The target is a C-type lectin domain-containing protein from Colubroidea.

Target sequence: AHTANFVSVSKQPSTLSHTDRMLILTNASVACPDSWIGYLGKCFYVSKEERNWSLSLSICSSFNASLAVIDSQKELDFWVEILNPLHYWFGLSREVNQTWKWSNGTESKILFPVRGEGFCAYVNGKGASSTICSMEKYFLCSQPESCRTAG

Starting minibinder sequence: MSEVAKEIEELARTVSLEELQEAAEEGVELQKRYGDAYLEELDREFNEVVSEYPGPLTPEQIDAAKMIAFRRLILKLELAKKQ

Modelled complex:
């Protein structure tokens, strides 16, 4: 079944699944490595495997990236929409009785609520939440877009 | 009235359906990870929470008590890993 393409008459597919949206987004980014998504000055990797938070961070580090830094409610809302219904770790963690800290060491303010009592943060269909760091989830990496395309 | 009983009443008024669904979804994953031990510990936490309330609980207060128990268990599990 086809859905009417709105007015733009672009060559968009008539029906878009989660996988199709990911493919379109990755193919449109020329400022990021192949298969990564450029958004608001950063390049993002969307994992296809589930890992605990620590291993996810290590995998992101192997790409010269970190678990994703999400700088605003607007950016969070974008990922909530795109990643739903799957759950993805991102780059916030905390210790007992401490505030949330970004995995890349930045001290950027956290501009959205993080729900839950866990020590590691993830994105779900309702926003940012937290749970036990040893749980396995998909994960999102990010790095600044200052890297060259393809490389 | 105990602090826990006050927490039950406050949470019964403020907890959202979305928060309850989120806890339930994560509970499924925790049960897969920890098996029946998760359910046993959650039940223990729940009974302790309810024991602090001085009378029958409404359905909303039962949901609140479940959420309090869940939050306590999450914290316990996180702290145990730090040992």
């Amino acid at each position: 079944a086809h859905t009417a393409n709105f007015v733009s008459v672009s060559k968009q597919p008539s029906t878009l699944s989660h996988t199709d949206r990911m493919l379109i987004l990755t193919n449109a980014s020329v400022a990021c490595p192949d298969s990564w998504i450029g958004y608001l000055g950063k390049c993002f990797y969307v994992s296809k495997e589930e890992r605990n938070w620590s291993l996810s961070l290590s995998i992101c580090s192997s790409f010269n990236a970190s678990l994703a830094v999400i700088d605003s409610q607007k950016e969070l809302d974008f990922w909530v929409e795109i990643l739903n219904p799957l759950h993805y770790w991102f780059g916030l963690s905390r210790e007992v009785n401490q505030t949330w800290k970004w995995s890349n060491g930045t001290e950027s303010k956290i501009l959205f609520p993080v729900r839950g009592e866990g020590f590691c943060a993830y994105v779900n269909g309702k926003g940012a939440s937290s749970t036990i760091c040893s749980m396995e989830k998909y994960f999102l990496c990010s790095q600044p877009e200052s890297c060259r395309t393809a490389g | 009235m105990s602090e826990v009983a006050k927490e039950i009443e406050e949470l019964a008024r403020t907890v959202s359906l979305e928060e309850l669904q989120e806890a339930a979804e994560e509970g499924v994953e925790l049960q897969k990870r920890y098996g029946d031990a998760y359910l046993e510990e959650l039940d223990r936490e729940f009974n302790e929470v309810v024991s602090e309330y001085p009378g029958p609980l409404t359905p909303e207060q039962i949901d609140a008590a479940k959420m309090i128990a869940f939050r306590r268990l999450i914290l316990k599990l996180e702290l145990a890993k730090k040992q």

All structures and effects on binding described here are computed predictions, not measurements.

## Mutant 1: E29R

Versus the starting design, E29R is predicted to bind worse. E29, on binder helix 2, only grazes target M135, yet with arginine there the binder has no reliable placement on the target. So slight a contact explains little, though the reversed charge may be unwelcome near target K137. The starting sequence remains the working design.

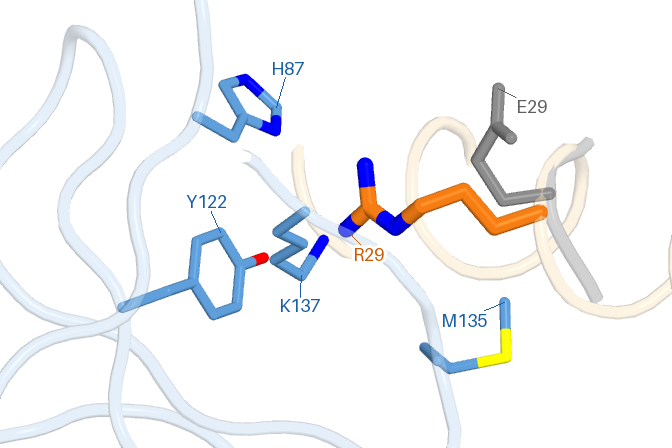
E29R laid onto the earlier pose, with the old side chain in gray, the new one in orange and target H87, Y122, M135 and K137 in blue. Dashes in these pictures mark polar contacts in a single prediction; only those that persist from model to model count as bonds in the text.

## Mutant 2: E25S

Introduced into this binder, E25S is a predicted setback for binding. E25, also on helix 2, lightly brushes target H87 and K126, and the serine mutant does not dock convincingly. Serine is short and uncharged, so the change may remove an attraction to target K126 that works even without close packing. E25 stays.

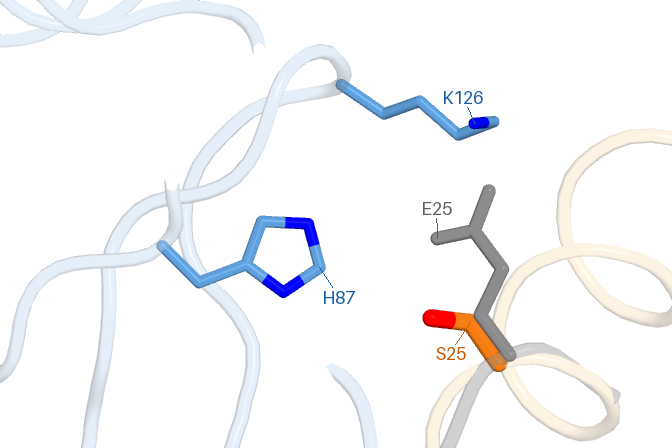
E25S laid onto the earlier pose, beside target H87 and K126.

## Mutant 3: L75D

Modeling suggests that, upon L75D, the binder loses affinity for the target. L75 on helix 4 rests against target F119, whereas aspartate leaves the binding mode uncertain. A carboxylate is costly to take out of water and probably makes a poor substitute for leucine against an aromatic ring. The change is dropped.

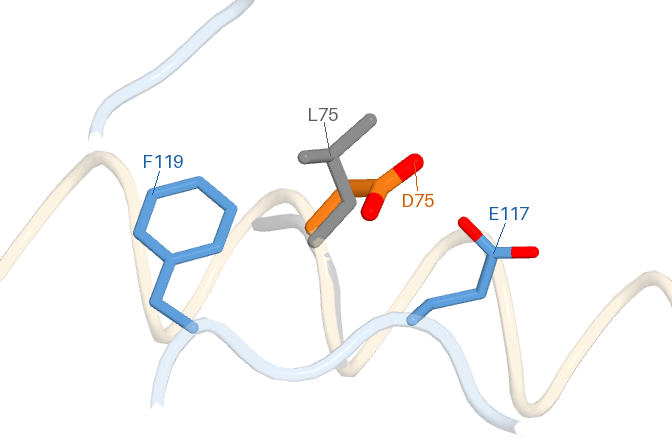
L75D placed on the earlier pose, with target E117 and F119.

## Mutant 4: I74N

The model suggests that I74N leaves affinity for the target lower than before. I74 on helix 4 lies against target E117 and I132, and no well-defined complex emerges with asparagine. The polar amide presumably cannot replace the hydrophobic contact with target I132. The working design keeps I74.

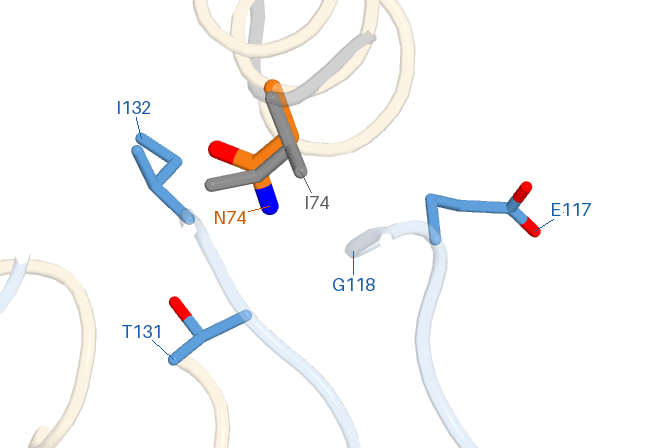
I74N overlaid on the earlier pose, among target E117, G118, T131 and I132.

## Mutant 5: E22D

Versus the working design, E22D is predicted to bind far better. E22 on helix 2 forms a salt bridge with target R115 and hydrogen bonds with target N124 and S129. Aspartate keeps these and also pairs with target K126. Elsewhere, binder E18 now meets target R115, binder E26 settles against target Y122, and binder R71 forms a salt bridge with target E117.

With the same charge on a side chain one methylene shorter, aspartate may let the helix seat more snugly against this basic, polar patch. E22D enters the working design.

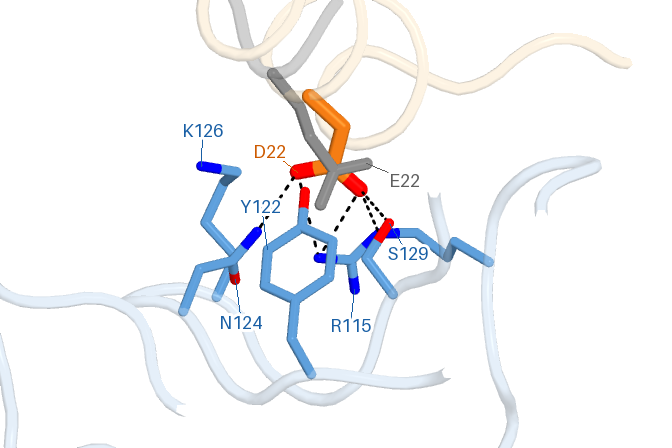
E22D with target R115, Y122, N124, K126 and S129.

## Mutant 6: K81S

Introduced into the working design, K81S is a predicted improvement for binding. K81 on helix 4 hydrogen-bonds to target S134 in the starting design but only skims it once D22 is in place, and serine is just as peripheral. The contacts do not explain the gain, although shedding a long, flexible, charged side chain at the rim could help. K81S is carried forward alongside E22D.

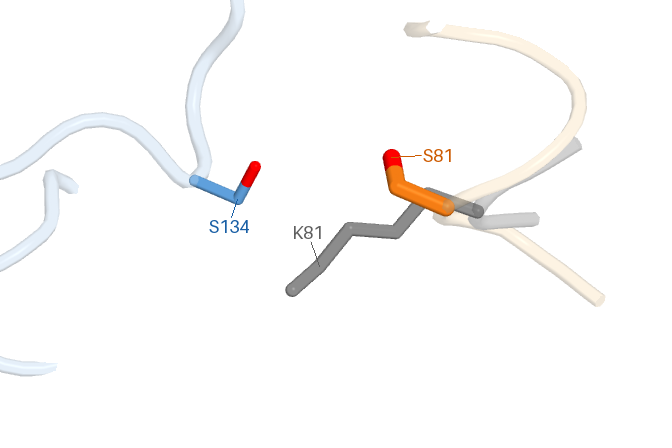
K81S next to target S134.

## Mutant 7: D22K

Modeling suggests that, upon D22K, the binder loses a great deal of affinity. D22 pairs with target R115 and K126 and hydrogen-bonds to target N124 and S129, while the lysine mutant cannot be placed with confidence. The likely cause is a positive charge pushed toward target side chains that are already positive. D22 stays.

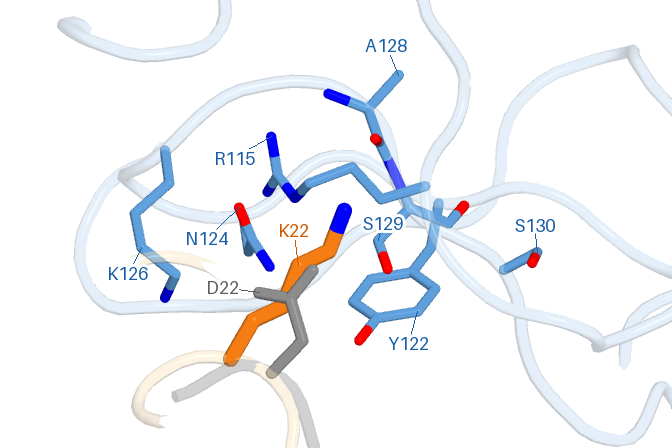
D22K laid onto the earlier pose, near target R115, N124, K126 and S129.

## Mutant 8: S81A

The model suggests that S81A leaves affinity about where it was. Alanine, like serine, makes only glancing contact with target S134. The serine hydroxyl therefore seems to contribute little at this end of helix 4. With nothing gained, the working design keeps S81.

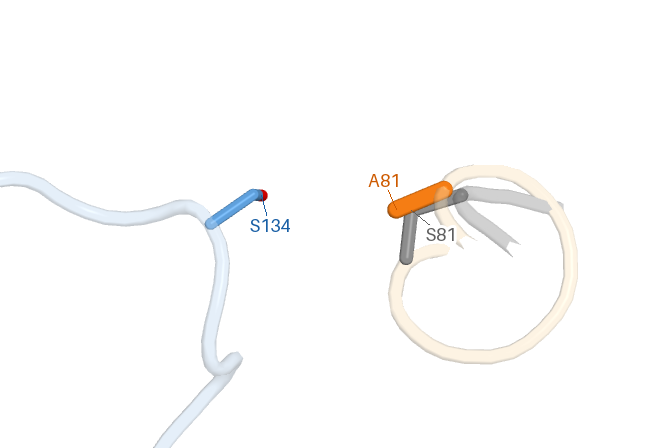
S81A beside target S134.

## Mutant 9: E26K

Versus the working design, E26K is expected to bind far worse. E26 on helix 2 fits against target Y122 and T131, hydrogen-bonds to that threonine and forms a salt bridge with target K137. With lysine, the model finds no dependable arrangement. Its ammonium group cannot accept a hydrogen bond and would repel target K137, which plausibly accounts for the loss. The change is discarded.

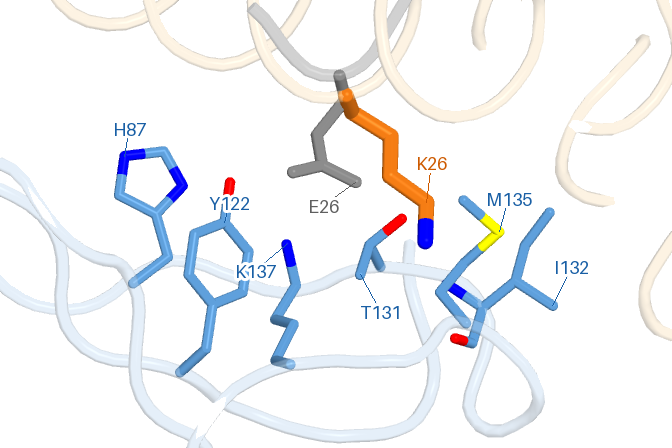
E26K placed on the earlier pose, with target residues including Y122, T131 and K137.

## Mutant 10: E78M

Introduced into this binder, E78M is a large setback for predicted binding. E78 on helix 4 lies along target F119 and I132 and hydrogen-bonds to the backbone of target C133. The methionine mutant's docking is uncertain. Methionine offers a hydrophobic surface but is a poor hydrogen-bond acceptor, which suggests that packing alone is not enough here. E78 is retained.

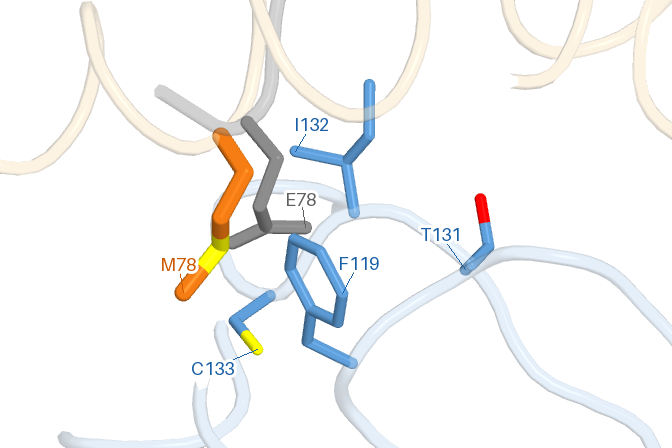
E78M with target F119, T131, I132 and C133.

## Mutant 11: E18D

Modeling suggests that, upon E18D, the binder retains about the same affinity. Either acid at this early position on helix 2 leans on target R115 and K126. Binder D22 loses its salt bridge with target K126 at no evident cost, so that bridge is unlikely to be the whole reason aspartate suits position 22. The working design keeps E18.

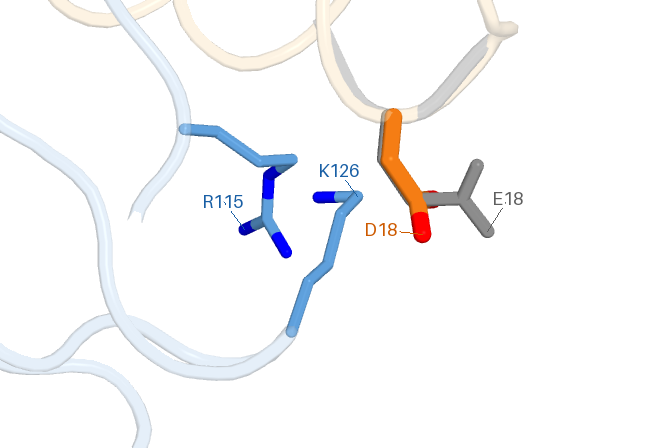
E18D alongside target R115 and K126.

## Mutant 12: E78I

The model suggests that E78I leaves affinity far lower than before. Glutamate combines contact with target F119 and I132 with a hydrogen bond to the backbone of target C133, and isoleucine yields no trustworthy complex. Flexible methionine and branched isoleucine both fare badly, pointing to the missing carboxylate more than to side-chain shape. E78 stays.

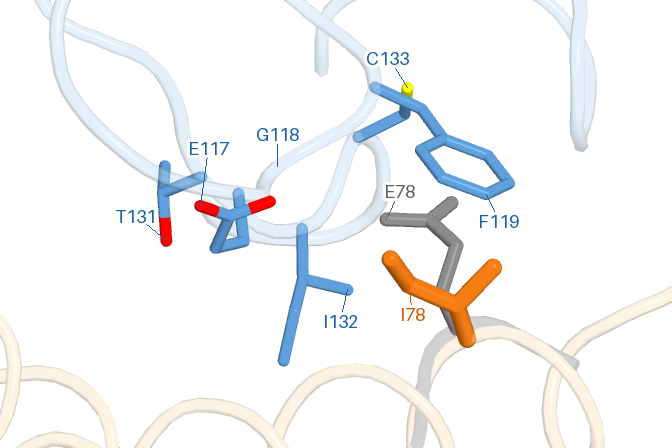
E78I overlaid on the earlier pose, near target F119, I132 and C133.

## Mutant 13: L75M

Versus the working design, L75M is predicted to bind about equally well. Methionine takes over leucine's contact with target F119. Set beside L75D, this suggests that the position needs a hydrophobic side chain but allows some freedom in its shape. The change is not carried forward.

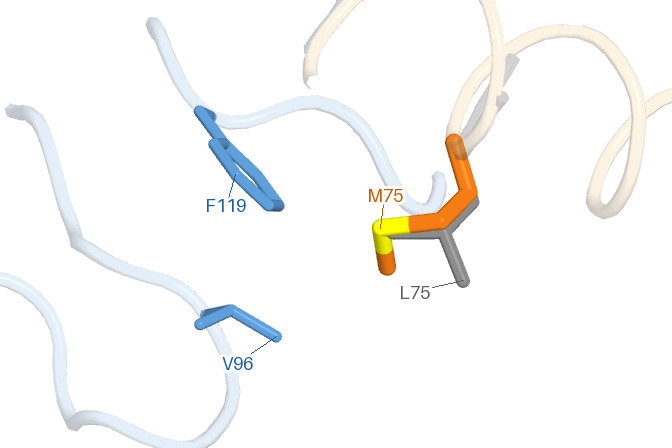
L75M with target V96 and F119.

## Mutant 14: Y34A

Introduced into this binder, Y34A is a neutral change for predicted binding. Neither tyrosine nor alanine at this helix 2 position holds a lasting contact with the target, but the binder shifts. Binder E26 gains a hydrogen bond to target Y122, and binder L30 and F70 meet target I132 and E117, respectively. Meanwhile binder E18 leaves target R115 and K126, and binder E19 leaves target R115. These gains and losses may cancel, and Y34 stays.

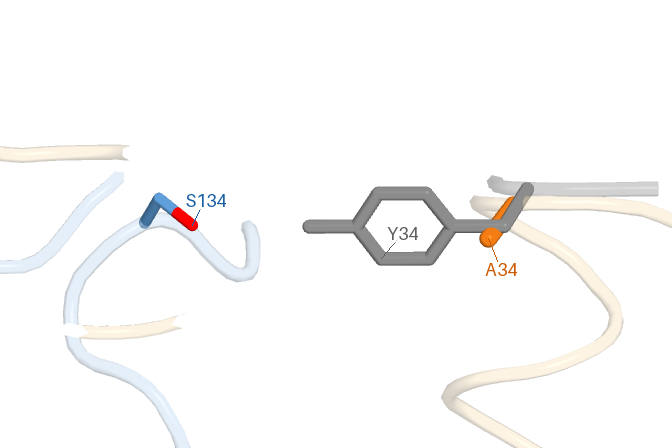
Y34A shown with target S134.

## Mutant 15: S81N

Modeling suggests that, upon S81N, the binder's affinity is essentially unchanged. Asparagine hydrogen-bonds to target S134, which serine hardly reaches, and binder E78 adds a hydrogen bond to the backbone of target I132. Such bonds may do little more than replace bonds to water, especially at the edge of an interface. The working design keeps S81.

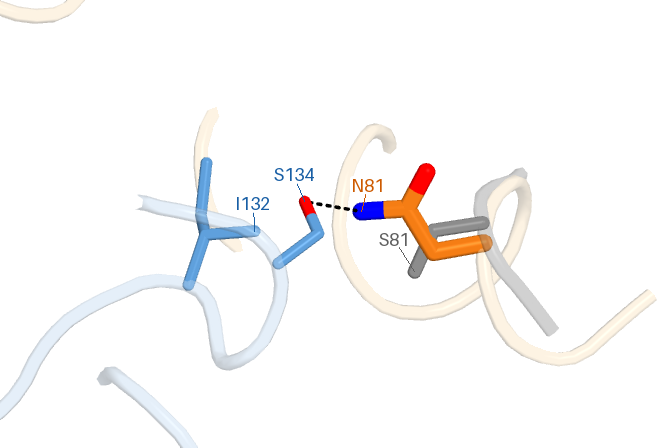
S81N beside target I132 and S134.

## Mutant 16: D22F

The model suggests that D22F leaves affinity much lower than before. The ring rests on target R115, G116 and S129 but makes none of aspartate's salt bridges or hydrogen bonds. Other contacts rearrange: binder E18 gains a salt bridge with target R115, for example, while binder E25 loses its hydrogen bond to target H87. Covering this polar patch with a nonpolar ring apparently cannot make up for the lost acid. The change is dropped.

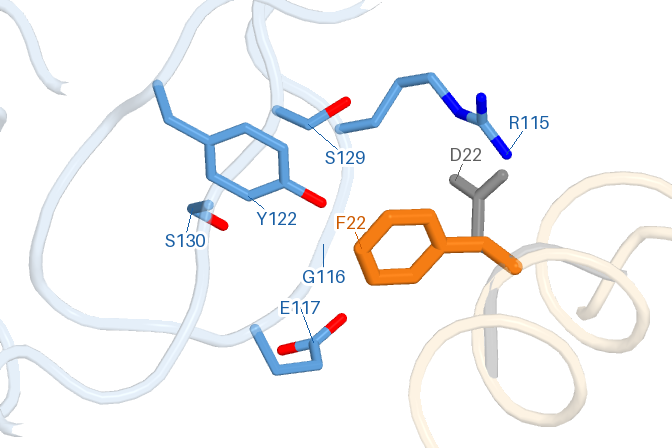
D22F with the old binder laid onto the new pose, near target R115, G116 and S129.

## Mutant 17: D22E

Versus the working design, the reversion D22E is predicted to bind far worse. Glutamate still pairs with target R115 and hydrogen-bonds to target N124 and S129, but it now presses against that serine and loses the bridge to target K126. Binder E18 and E19 come away from target R115, and binder E25 from target H87, although binder I74 gains contact with target E117. Since the charge is unchanged, the extra length probably disturbs how helix 2 sits. D22 stays.

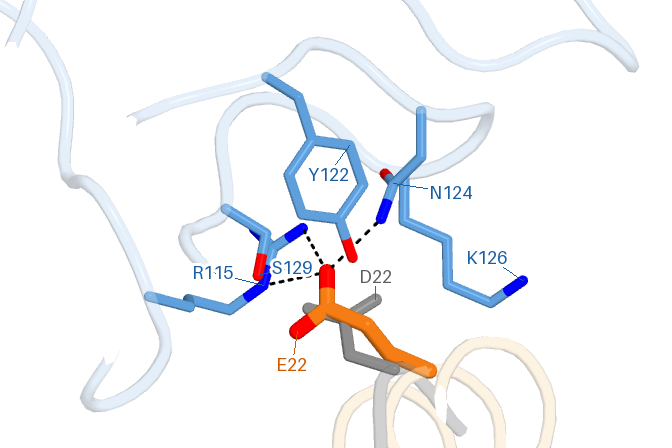
D22E among target R115, Y122, N124, K126 and S129.

## Mutant 18: R71T

Introduced into the working design, R71T is computed to be neutral for binding. R71 on helix 4 both lies against target E117 and forms a salt bridge with it, and threonine keeps only the packing. Among other adjustments, binder L75 reaches target V96 and binder E26 hydrogen-bonds to target Y122, while binder E25 loses target H87. The salt bridge appears dispensable, or at least replaceable. R71 is kept.

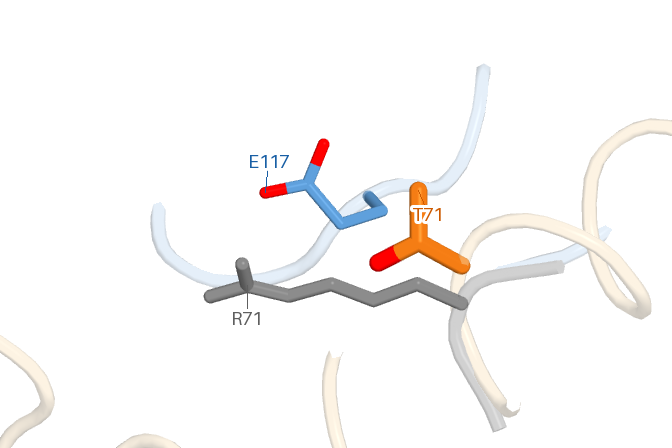
R71T next to target E117.

## Mutant 19: E19T

Modeling suggests that, upon E19T, the binder gains a great deal of affinity. E19 on helix 2 leans on target R115, whereas threonine has no persistent target contact. Binder E18 stops packing against target R115 and K126, and binder Q21 leaves target K126. In exchange, binder E26 hydrogen-bonds to target Y122, and binder L30 and M67 meet target I132 and E117, respectively.

The benefit may be indirect, through a reseating of the helices. Y34A makes a similar exchange with no gain, however, so the contacts do not fully explain it. E19T joins the working design.

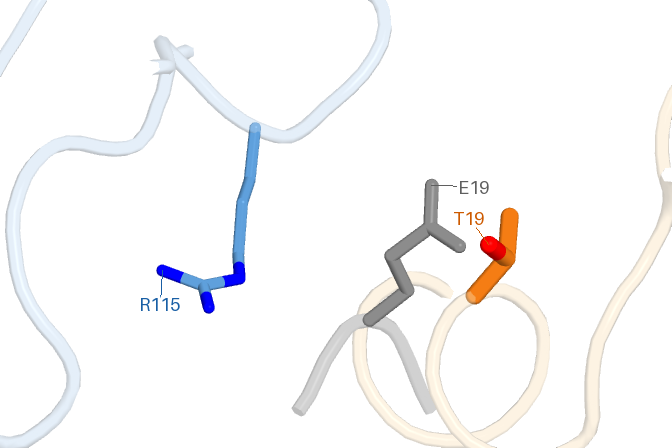
E19T with target R115.

## Final design

The best design overall is E19T+E22D+K81S. It is predicted to bind far better than the start, and its interface is modeled with confidence.

Final sequence: MSEVAKEIEELARTVSLETLQDAAEEGVELQKRYGDAYLEELDREFNEVVSEYPGPLTPEQIDAAKMIAFRRLILKLELASKQ

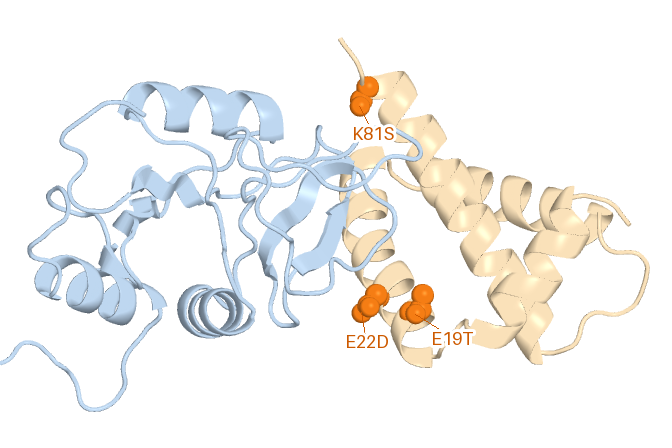
The whole final complex, with the target in pale blue, the binder in pale orange and the side chains changed by E19T+E22D+K81S as orange spheres.

## What this target wants

The predictions favor an acidic face on binder helix 2, where E18, D22 and E25 meet the basic patch of target R115 and K126. Position 22 is selective for both charge and length, with aspartate far ahead of glutamate, phenylalanine and lysine, whereas position 18 accepts either acid. Binder E26 hydrogen-bonds to target Y122 and T131. Further along, binder L30 covers target I132 and M135 and binder R33 bonds to target S134, though neither position is varied here.

On helix 4, the predictions favor hydrophobic side chains at 74 and 75, facing target V96, F119 and I132, with leucine or methionine serving at 75. Position 78 calls for glutamate, which both packs and bonds to the backbone of target C133. Threonine is preferred to glutamate at binder position 19, and a small uncharged residue to lysine at 81, while positions 34 and 71 tolerate the smaller side chains tried.

The changes to avoid in the binder, according to the model, are a positive charge at 22, 26 or 29, serine in place of the acid at 25, polar or charged replacements at 74 and 75, and a purely hydrophobic side chain at 22 or 78.